# Designing a minibinder against Listeria uroporphyrinogen-III synthase

The starting design is a 72-residue, three-helix minibinder that rests mainly its first helix against the target, uroporphyrinogen-III synthase from Listeria.

Target sequence: MNKKVVLTREASKNQPWQTYFGQNGFAVVSVPLIKTRPKKISLSREQLEAEWLFLTSANAVEYFFMNQPGEAHYKIAVIGEKTREKLAEFGYKPSFVPSIYQSEIFLEEWLNENPEKTSVLLPQSNLSRSIIKDTLTEKGYLVHSVELYETVSPENSKIKLTELLNSNDIHIIIFASPSAWKNFYSIAKSLPVQKEKWHIASIGSITTEAILADGWEVKYQPKTFTMKHLADLIIQEELK

Starting binder: MRLSPEQRLERLLEELAYIEGEDGEVSVEKEIKFVRRLIEFGGGYFSESEREVFREFLESLEEIQAEEERRL

Backbone model:
């Protein structure tokens, strides 16, 4: 019986785990299901006139200012040290930083300092859902979302995955995000897949919930939400 | 439906990876720093049952860090 470990993260992130699983006697296939790329956009008048710019990742900073238009008149809020460092590379300082790098704490602290309803530009990916957008909208703030980058599945990975899905081998596939699962499912749902040949490993409960909602089972979920603990669980159980 | 303490911790760590990660991965050192701040300064935001889960997880992270340091 031929067992393959399928790694779905970006190729550079798969490399250490490709080595780790290989040293423990597994065949390993790298099939990246996640890639970010910039979207070509033009900001609307309302987006350009927003008072605040909320930057929630270094990617948001990079893609916003890469596309960017000239003058930065925004009051800038950042969450996170990498985001602040990337912002400084473009020559800007934030107007607001939360005490803890977490969206709910950010929102409570920012709302306390900004009780008057104002306008916010919120860069996102095409797959983002945002507690920040939802909370501010519910409280009557004007939130202008803009998709600055997208998360996609590389085309050669889709071809490779289709070949694996048509195989009779046992595959242990690892999902580290709901987005990676969604990209797998979009291909698998249109094929006559032998689900019993696919051992689904999920890094944590949010990814597990996404898998279960699509009618698939999860065989491996570690108690500690790291690739190391998930890998060790797989190695231990699959070598029995 | 409200998240269990374990589910809430997982969501927080996933957000940390989005905010601070290198291509979606966060070092054990960054996770330890983050969870310590949640325990120390997050008392108004998190329940005692959530904070207990954070403490248990922190202990696990510290074991991982110690193991990584022995391998160097």
């Amino acid at each position: 019986m031929n067992k393959k470990v399928v790694l779905t993260r970006e190729a550079s992130k798969n490399q250490p785990w490709q080595t780790y699983f290989g040293q423990n006697g597994f065949a390993v296939v790298s099939v990246p299901l996640i890639k970010t790329r910039p979207k070509k956009i033009s900001l609307s008048r309302e987006q350009l006139e927003a008072e605040w710019l909320f930057l929630t990742s270094a990617n948001a900073v990079e893609y916003f200012f890469m596309n960017q238009p000239g003058e930065a008149h925004y009051k800038i809020a950042v969450i996170g040290e990498k985001t602040r460092e990337k912002l400084a590379e473009f020559g800007y300082k934030p107007s607001f930083v939360p005490s803890i790098y977490q969206s709910e704490i950010f929102l409570e602290e920012w709302l306390n300092e900004n009780p008057e309803k104002t306008s916010v530009l919120l860069p996102q990916s095409n797959l983002s859902r945002s507690i920040i957008k939802d909370t501010l909208t519910e409280k009557g703030y004007l939130v202008h979302s803009v998709e600055l980058y997208e998360t996609v599945s590389p085309e050669n990975s889709k071809i490779k995955l289709t070949e694996l899905l048509n195989s009779n081998d046992i595959h242990i596939i690892i999902f580290a995000s709901p987005s990676a699962w969604k990209n797998f499912y979009s291909i698998a749902k249109s094929l006559p897949v032998q689900k019993e040949k696919w051992h689904i490993a999920s890094i944590g409960s949010i990814t597990t919930e996404a898998i279960l909602a699509d009618g698939w089972e999860v065989k491996y979920q570690p108690k500690t939400f790291t690739m190391k603990h998930l890998a060790d669980l797989i190695i231990q159980e699959e070598l029995k | 439906m409200r998240l269990s303490p374990e589910q809430r911790l997982e969501r927080l760590l996933e957000e940390l990876a989005y905010i601070e990660g290198e291509d979606g991965e966060v070092s054990v050192e960054k996770e330890i720093k983050f969870v310590r701040r949640l325990i120390e300064f997050g008392g108004g935001y998190f329940s005692e049952s959530e904070r207990e889960v954070f403490r248990e997880f922190l202990e696990s992270l510290e074991e991982i860090q110690a193991e990584e340091e022995r391998r160097l």

Every structure and effect described here is computed, not measured. Target residues are marked as such; all others belong to the binder.

Along helix 1, E10 and L13 lie against target F225, E15 hydrogen-bonds to target Q102 and S103, and E20 to the backbone of target E81 and K82. In the following loop, E22 and E25 form salt bridges with target K82 and R9, respectively. Helix 2 sets F34 and L38 against target I100.

Each mutant is compared with the parent sequence, the best design so far.

## R11→D and Y18→L

Neither helix 1 residue has a steady partner on the target. With both substitutions included, the binder is predicted to underperform the parent sequence. The mutant cannot be placed reliably, so contacts offer no explanation.

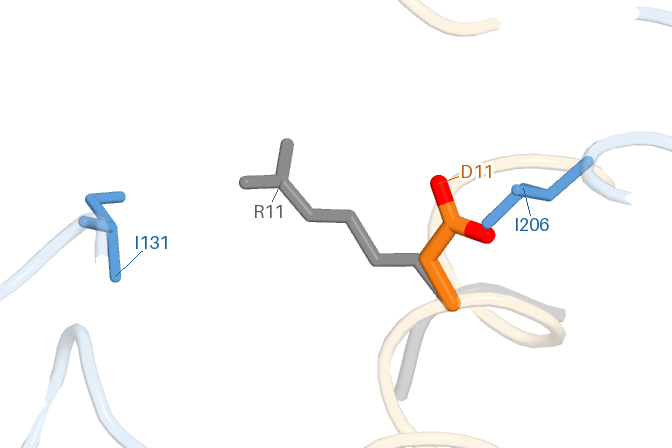
R11→D overlaid on the earlier pose near target I131 and I206, with the old side chain gray, the new one orange and target residues blue. Dashes in these pictures mark polar contacts in a single prediction; some don't hold up in repeat predictions, and the text doesn't count them.

## L9→M and E67→I

L9 in helix 1 grazes target F225, while E67 in helix 3 makes no lasting contact. Predicted binding after these substitutions is about the same, and the parent sequence stays. Neither new side chain engages the target, which may explain the indifference.

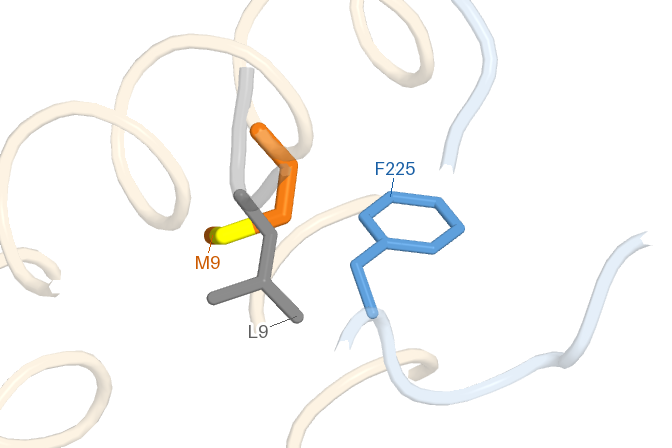
L9→M beside target F225.

## F34→Y

F34 in helix 2 rests on target I100. The computed effect is unfavorable for binding, and the substitution is set aside. Tyrosine adds only a hydroxyl, yet no dependable pose emerges, and the cause is unclear.

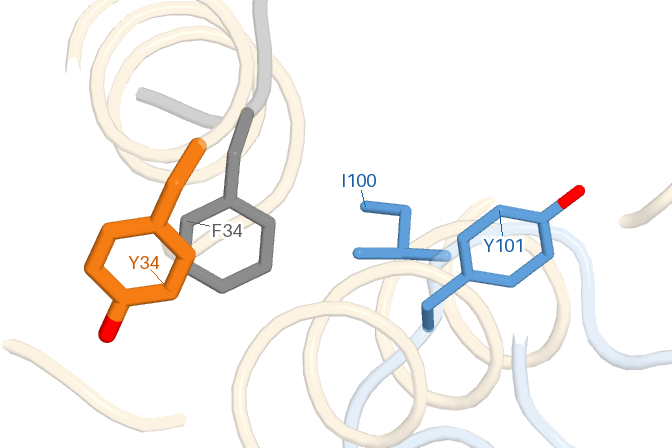
F34→Y overlaid on the earlier pose, with target I100 and Y101.

## E10→R and E20→D

In helix 1, E10 hydrogen-bonds to target S205 and touches target F225; E20 meets target G80 through K82 and Y101. This mutant is a comparable predicted hit to the parent sequence and is not kept. R10 retains the packing but loses its hydrogen bond. D20 loses target Y101 but preserves the backbone hydrogen bonds, suggesting that a shorter acid can serve.

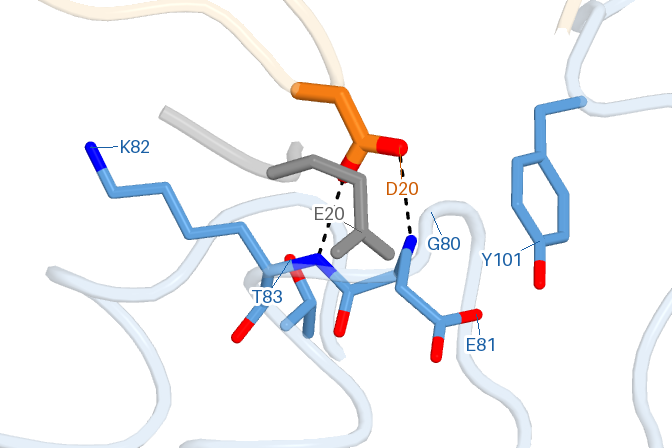
E20→D with target G80, E81, K82, T83 and Y101.

## L9→W and L12→S

On helix 1, L9 brushes target F225 and L12 lies against target Q102. As long as both substitutions are present, the binder is expected to trail the parent sequence. Its placement is uncertain; added bulk at position 9 or lost packing at 12 could be responsible.

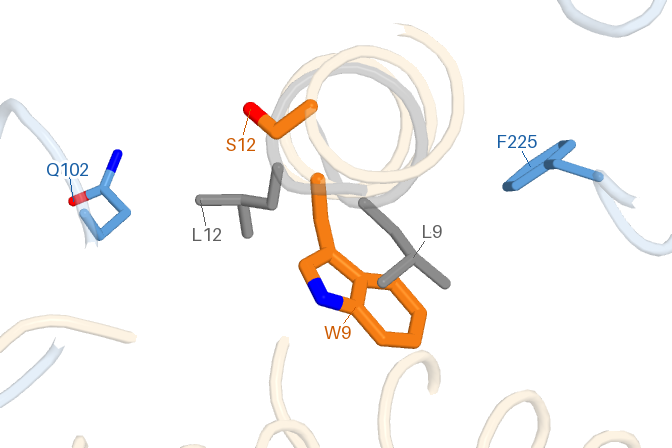
L9→W and L12→S overlaid on the earlier pose, with target Q102 and F225.

## E10→M and F34→Y

E10 contacts target S205 and F225, and F34 contacts target I100. Predicted binding after this pair is stronger, and the mutant becomes the parent sequence.

M10 offers target F225 a nonpolar side chain. Y34 keeps target I100, adds packing against target Y101 and hydrogen-bonds to its backbone. Since F34→Y alone scores worse, the tyrosine's value appears to depend on context, here supplied by M10.

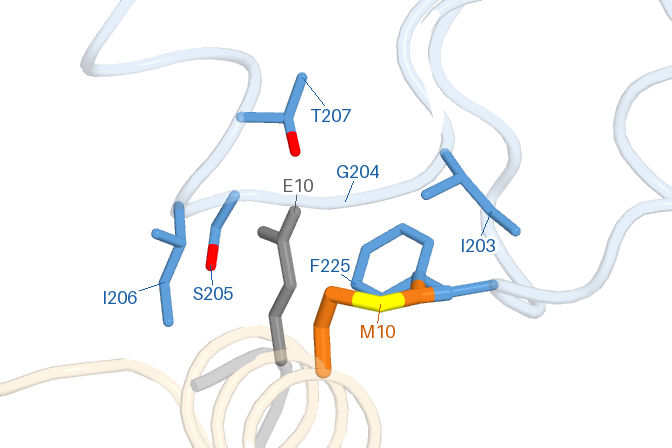
E10→M with target F225 and the stretch from I203 to T207.

## E31→Q

E31 in helix 2 only just reaches target T226. The modelled effect is favorable for binding, so Q31 is carried forward. It lightly contacts target F225 and T226, while Y18 settles against target P178. Removing a charge may ease the approach, though such light contacts explain little.

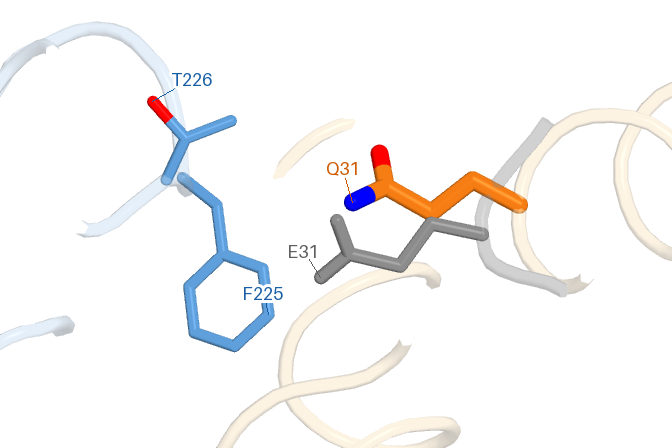
E31→Q near target F225 and T226.

## Y34→N and F41→T

Both helix 2 rings lie on target I100, and Y34 also engages target Y101. The mutant is a far weaker predicted hit than the parent sequence. T41 still reaches target I100, but N34 has no stable contact. Small polar side chains probably cover this hydrophobic patch poorly, although their separate effects are unknown.

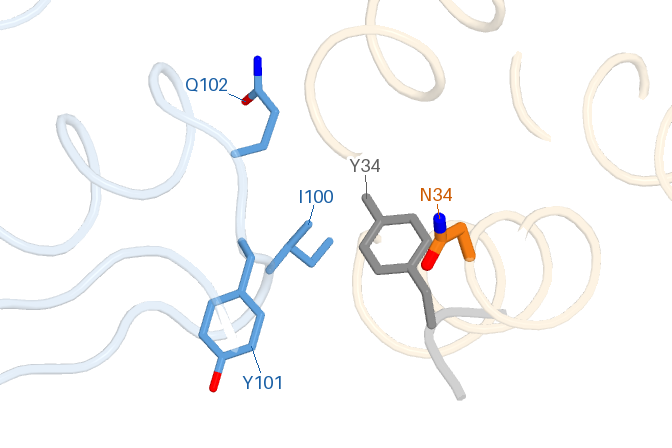
Y34→N with target I100, Y101 and Q102.

## L13→I and F57→R

L13 in helix 1 touches target F225; F57 in helix 3 has no regular partner. With these substitutions, the binder is predicted to outbind the parent sequence, and both are kept. I13 maintains the packing, and R57 hydrogen-bonds to the backbone of target K223. Arginine's long, polar reach plausibly helps, but neither change is tested alone.

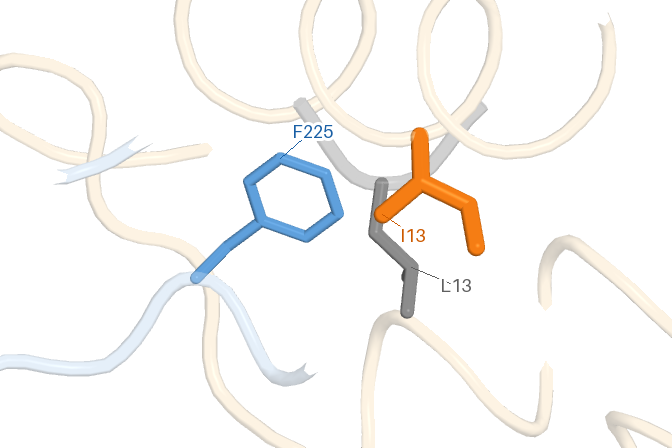
L13→I beside target F225.

## R11→K and L38→F

R11 in helix 1 now forms a salt bridge with target E209, and L38 in helix 2 sits on target I100. Computed binding after the substitutions is far weaker. K11 loses the bridge despite keeping its charge, and E14 loses packing against target S205 and F225. F38 still touches target I100. Lysine's shorter reach or phenylalanine's bulk may disturb the fit.

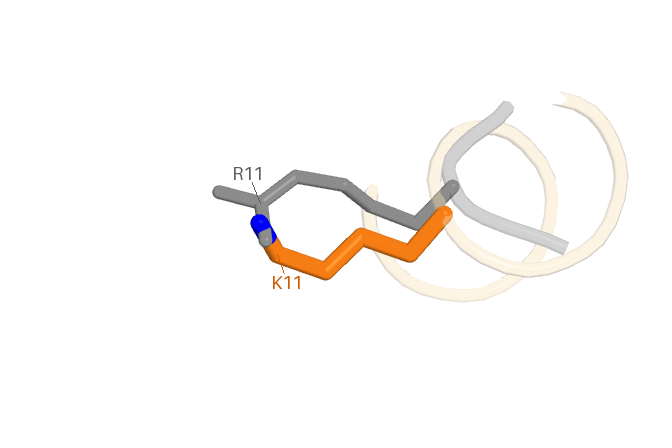
R11→K, with the old binder overlaid on the new pose and no target residue close enough to draw.

## E15→Y

E15 in helix 1 hydrogen-bonds to target Q102 and S103, close to the like charge of target E104. The predicted effect is strongly unfavorable for binding. Y15 finds no steady partner. The carboxylate's hydrogen bonds apparently outweigh any repulsion, and a bulky phenol does not replace them.

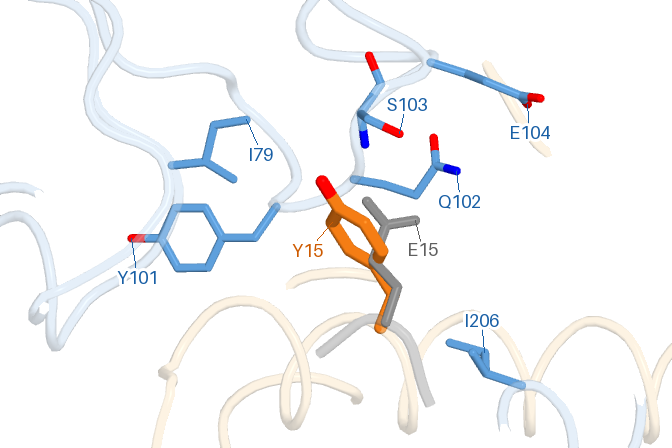
E15→Y among target I79, Y101 through E104, and I206.

## E22→W and Y34→K

Loop residue E22 now pairs with target K13 and bonds through its backbone to target R9; Y34 covers target I100 and Y101. This mutant is modelled as a much weaker hit than the parent sequence. The binder shifts, and W22 loses both contacts. K34 keeps the backbone bond to target Y101 but packs against target Q102 instead. Losing the acid, the ring or both probably matters.

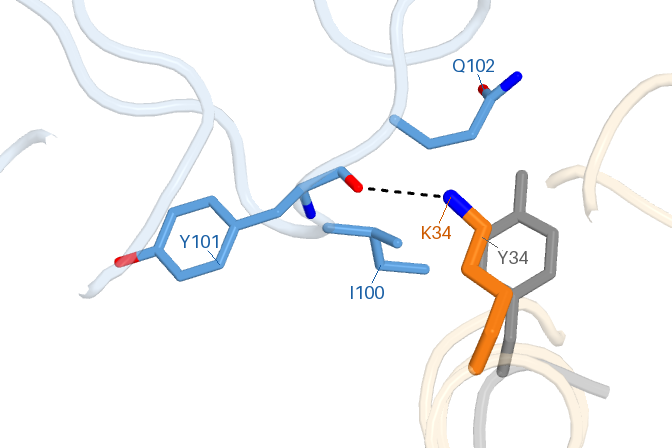
Y34→K with target I100, Y101 and Q102.

## R11→K and E22→R

R11 and E22 form salt bridges with target E209 and K13, respectively. With both replaced, the binder is expected to fall far below the parent sequence. No trustworthy pose results. R22 may be repelled by target R9 and K13, but K11 also appears in an earlier poor mutant, so the blame cannot be assigned.

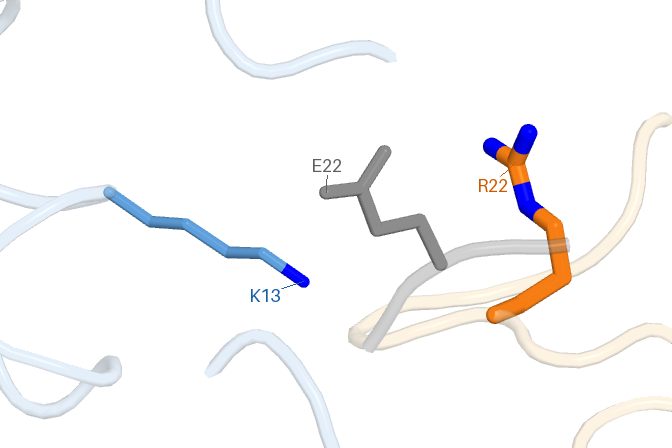
E22→R near target K13.

## Y45→L and R57→Y

Loop residue Y45 lies against target I105, E108 and E109, hydrogen-bonding to the last; R57 bonds to the backbone of target K223. Predicted binding after these substitutions is weaker. L45 retains only target I105, while Y57 meets target T224 and the backbone of target F225. Y34 also loses target Y101. The new contacts seemingly fail to repay those losses.

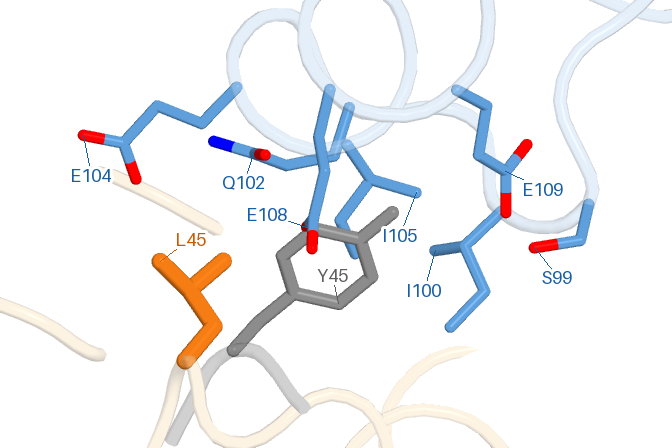
Y45→L with nearby target residues, including I105, E108 and E109.

## E20→R and E25→K

E20 bonds to the backbone of target E81 and K82. In the loop, E25 pairs with target R9 and bonds to the backbone of target M227. The computed effect is highly unfavorable for binding. The complex is too uncertain to read, but positive side chains likely suit neither backbone NH groups nor a neighboring arginine.

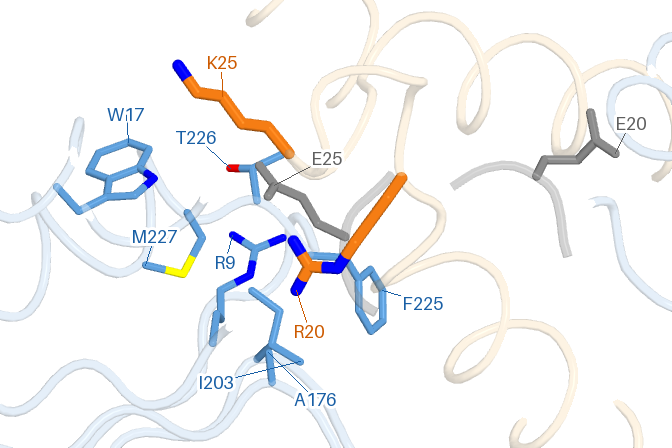
E20→R and E25→K overlaid on the earlier pose, with target residues including R9, T226 and M227.

## E20→G and D23→E

E20 nestles against target G80 through K82, and loop residue D23 bridges target R9 and K13. The mutant is a far weaker predicted hit than the parent sequence. G20 merely skims target T56 through A58, and E23 touches target R9 and I34 without either salt bridge. Glycine may loosen the helix as well as remove an anchor, and the longer acid may misplace its charge.

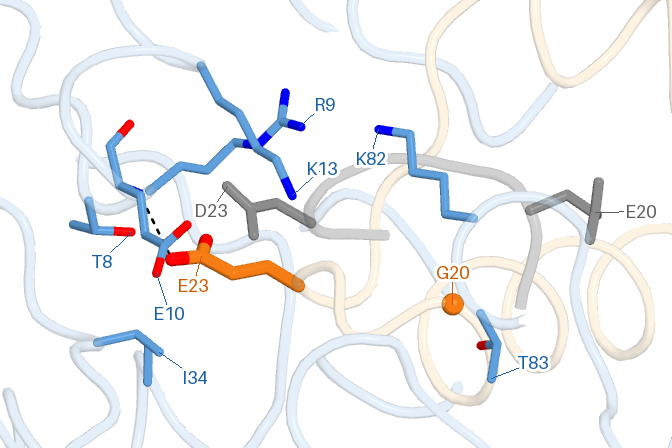
E20→G and D23→E with target residues including R9, K13, I34 and K82.

## L16→Y

L16 in helix 1 leans on target Y101. With this substitution, the binder is predicted to outbind the parent sequence, and Y16 is retained. Its partner is unchanged, so the gain may come from a better fit between two aromatic rings.

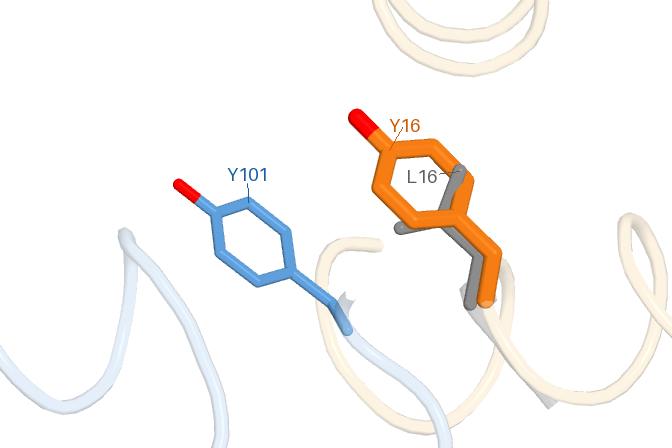
L16→Y beside target Y101.

## G21→E and R71→E

G21, ending helix 1, bonds through its backbone to target K82. R71 in helix 3 sits near the like charge of target K228. Modelled binding after these substitutions is stronger, and both are kept.

E21 forms a salt bridge with target K82, and E71 lightly contacts target K228. Nearby, E22 gains hydrogen bonds to target S57 and N59, while E20 gives up some packing. Better charge matching at either site could explain the gain.

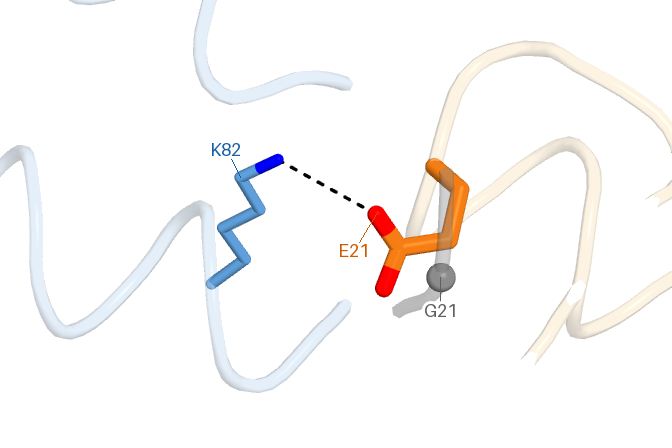
G21→E beside target K82.

## The resulting design

The best design carries E10→M, L13→I, L16→Y, G21→E, E31→Q, F34→Y, F57→R and R71→E. It is predicted to bind far better than the start, with a confidently modelled interface.

Final binder: MRLSPEQRLMRLIEEYAYIEEEDGEVSVEKQIKYVRRLIEFGGGYFSESEREVFRERLESLEEIQAEEEREL

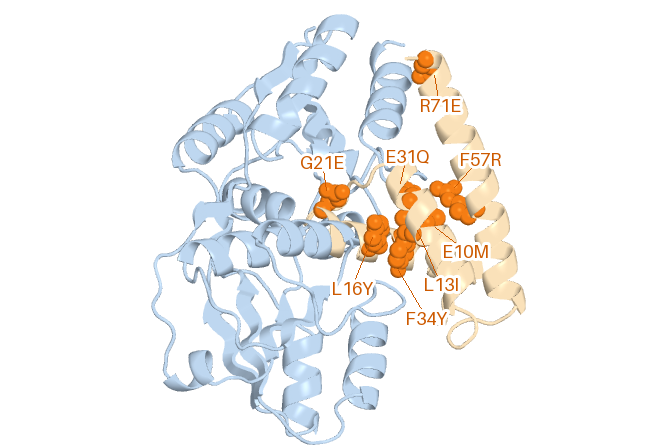
The final complex, with the target pale blue, the binder pale orange and side chains that differ from the start as orange spheres.

## What this target wants from a binder

The predictions favor nonpolar and aromatic cover for two patches. M10 and I13 lie on target F225, while Y16, Y34, L38 and F41 gather around target I100 and Y101, with Y34 favored in the company of M10. Y45 extends this surface to target I105 and E109.

They also favor well-placed acids on helix 1 and the following loop. Glutamate is preferred to tyrosine at 15. In the final model, E14 bonds to target S205 and I206, E20 and E21 engage target K82, E22 reaches target S57 and N59, and D23 and E25 pair with target R9. Around these, the favored design has arginine at 11 and 57, neutral glutamine at 31, and an acid at 71 near target K228.

The changes to avoid, by these predictions, are reversing the acidic charges at 20, 22 and 25 and removing the rings at 34, 41 and 45. Even R11→K and D23→E deserve caution. These warnings all come from paired substitutions, so each is firmer for the tested pair than for either residue alone.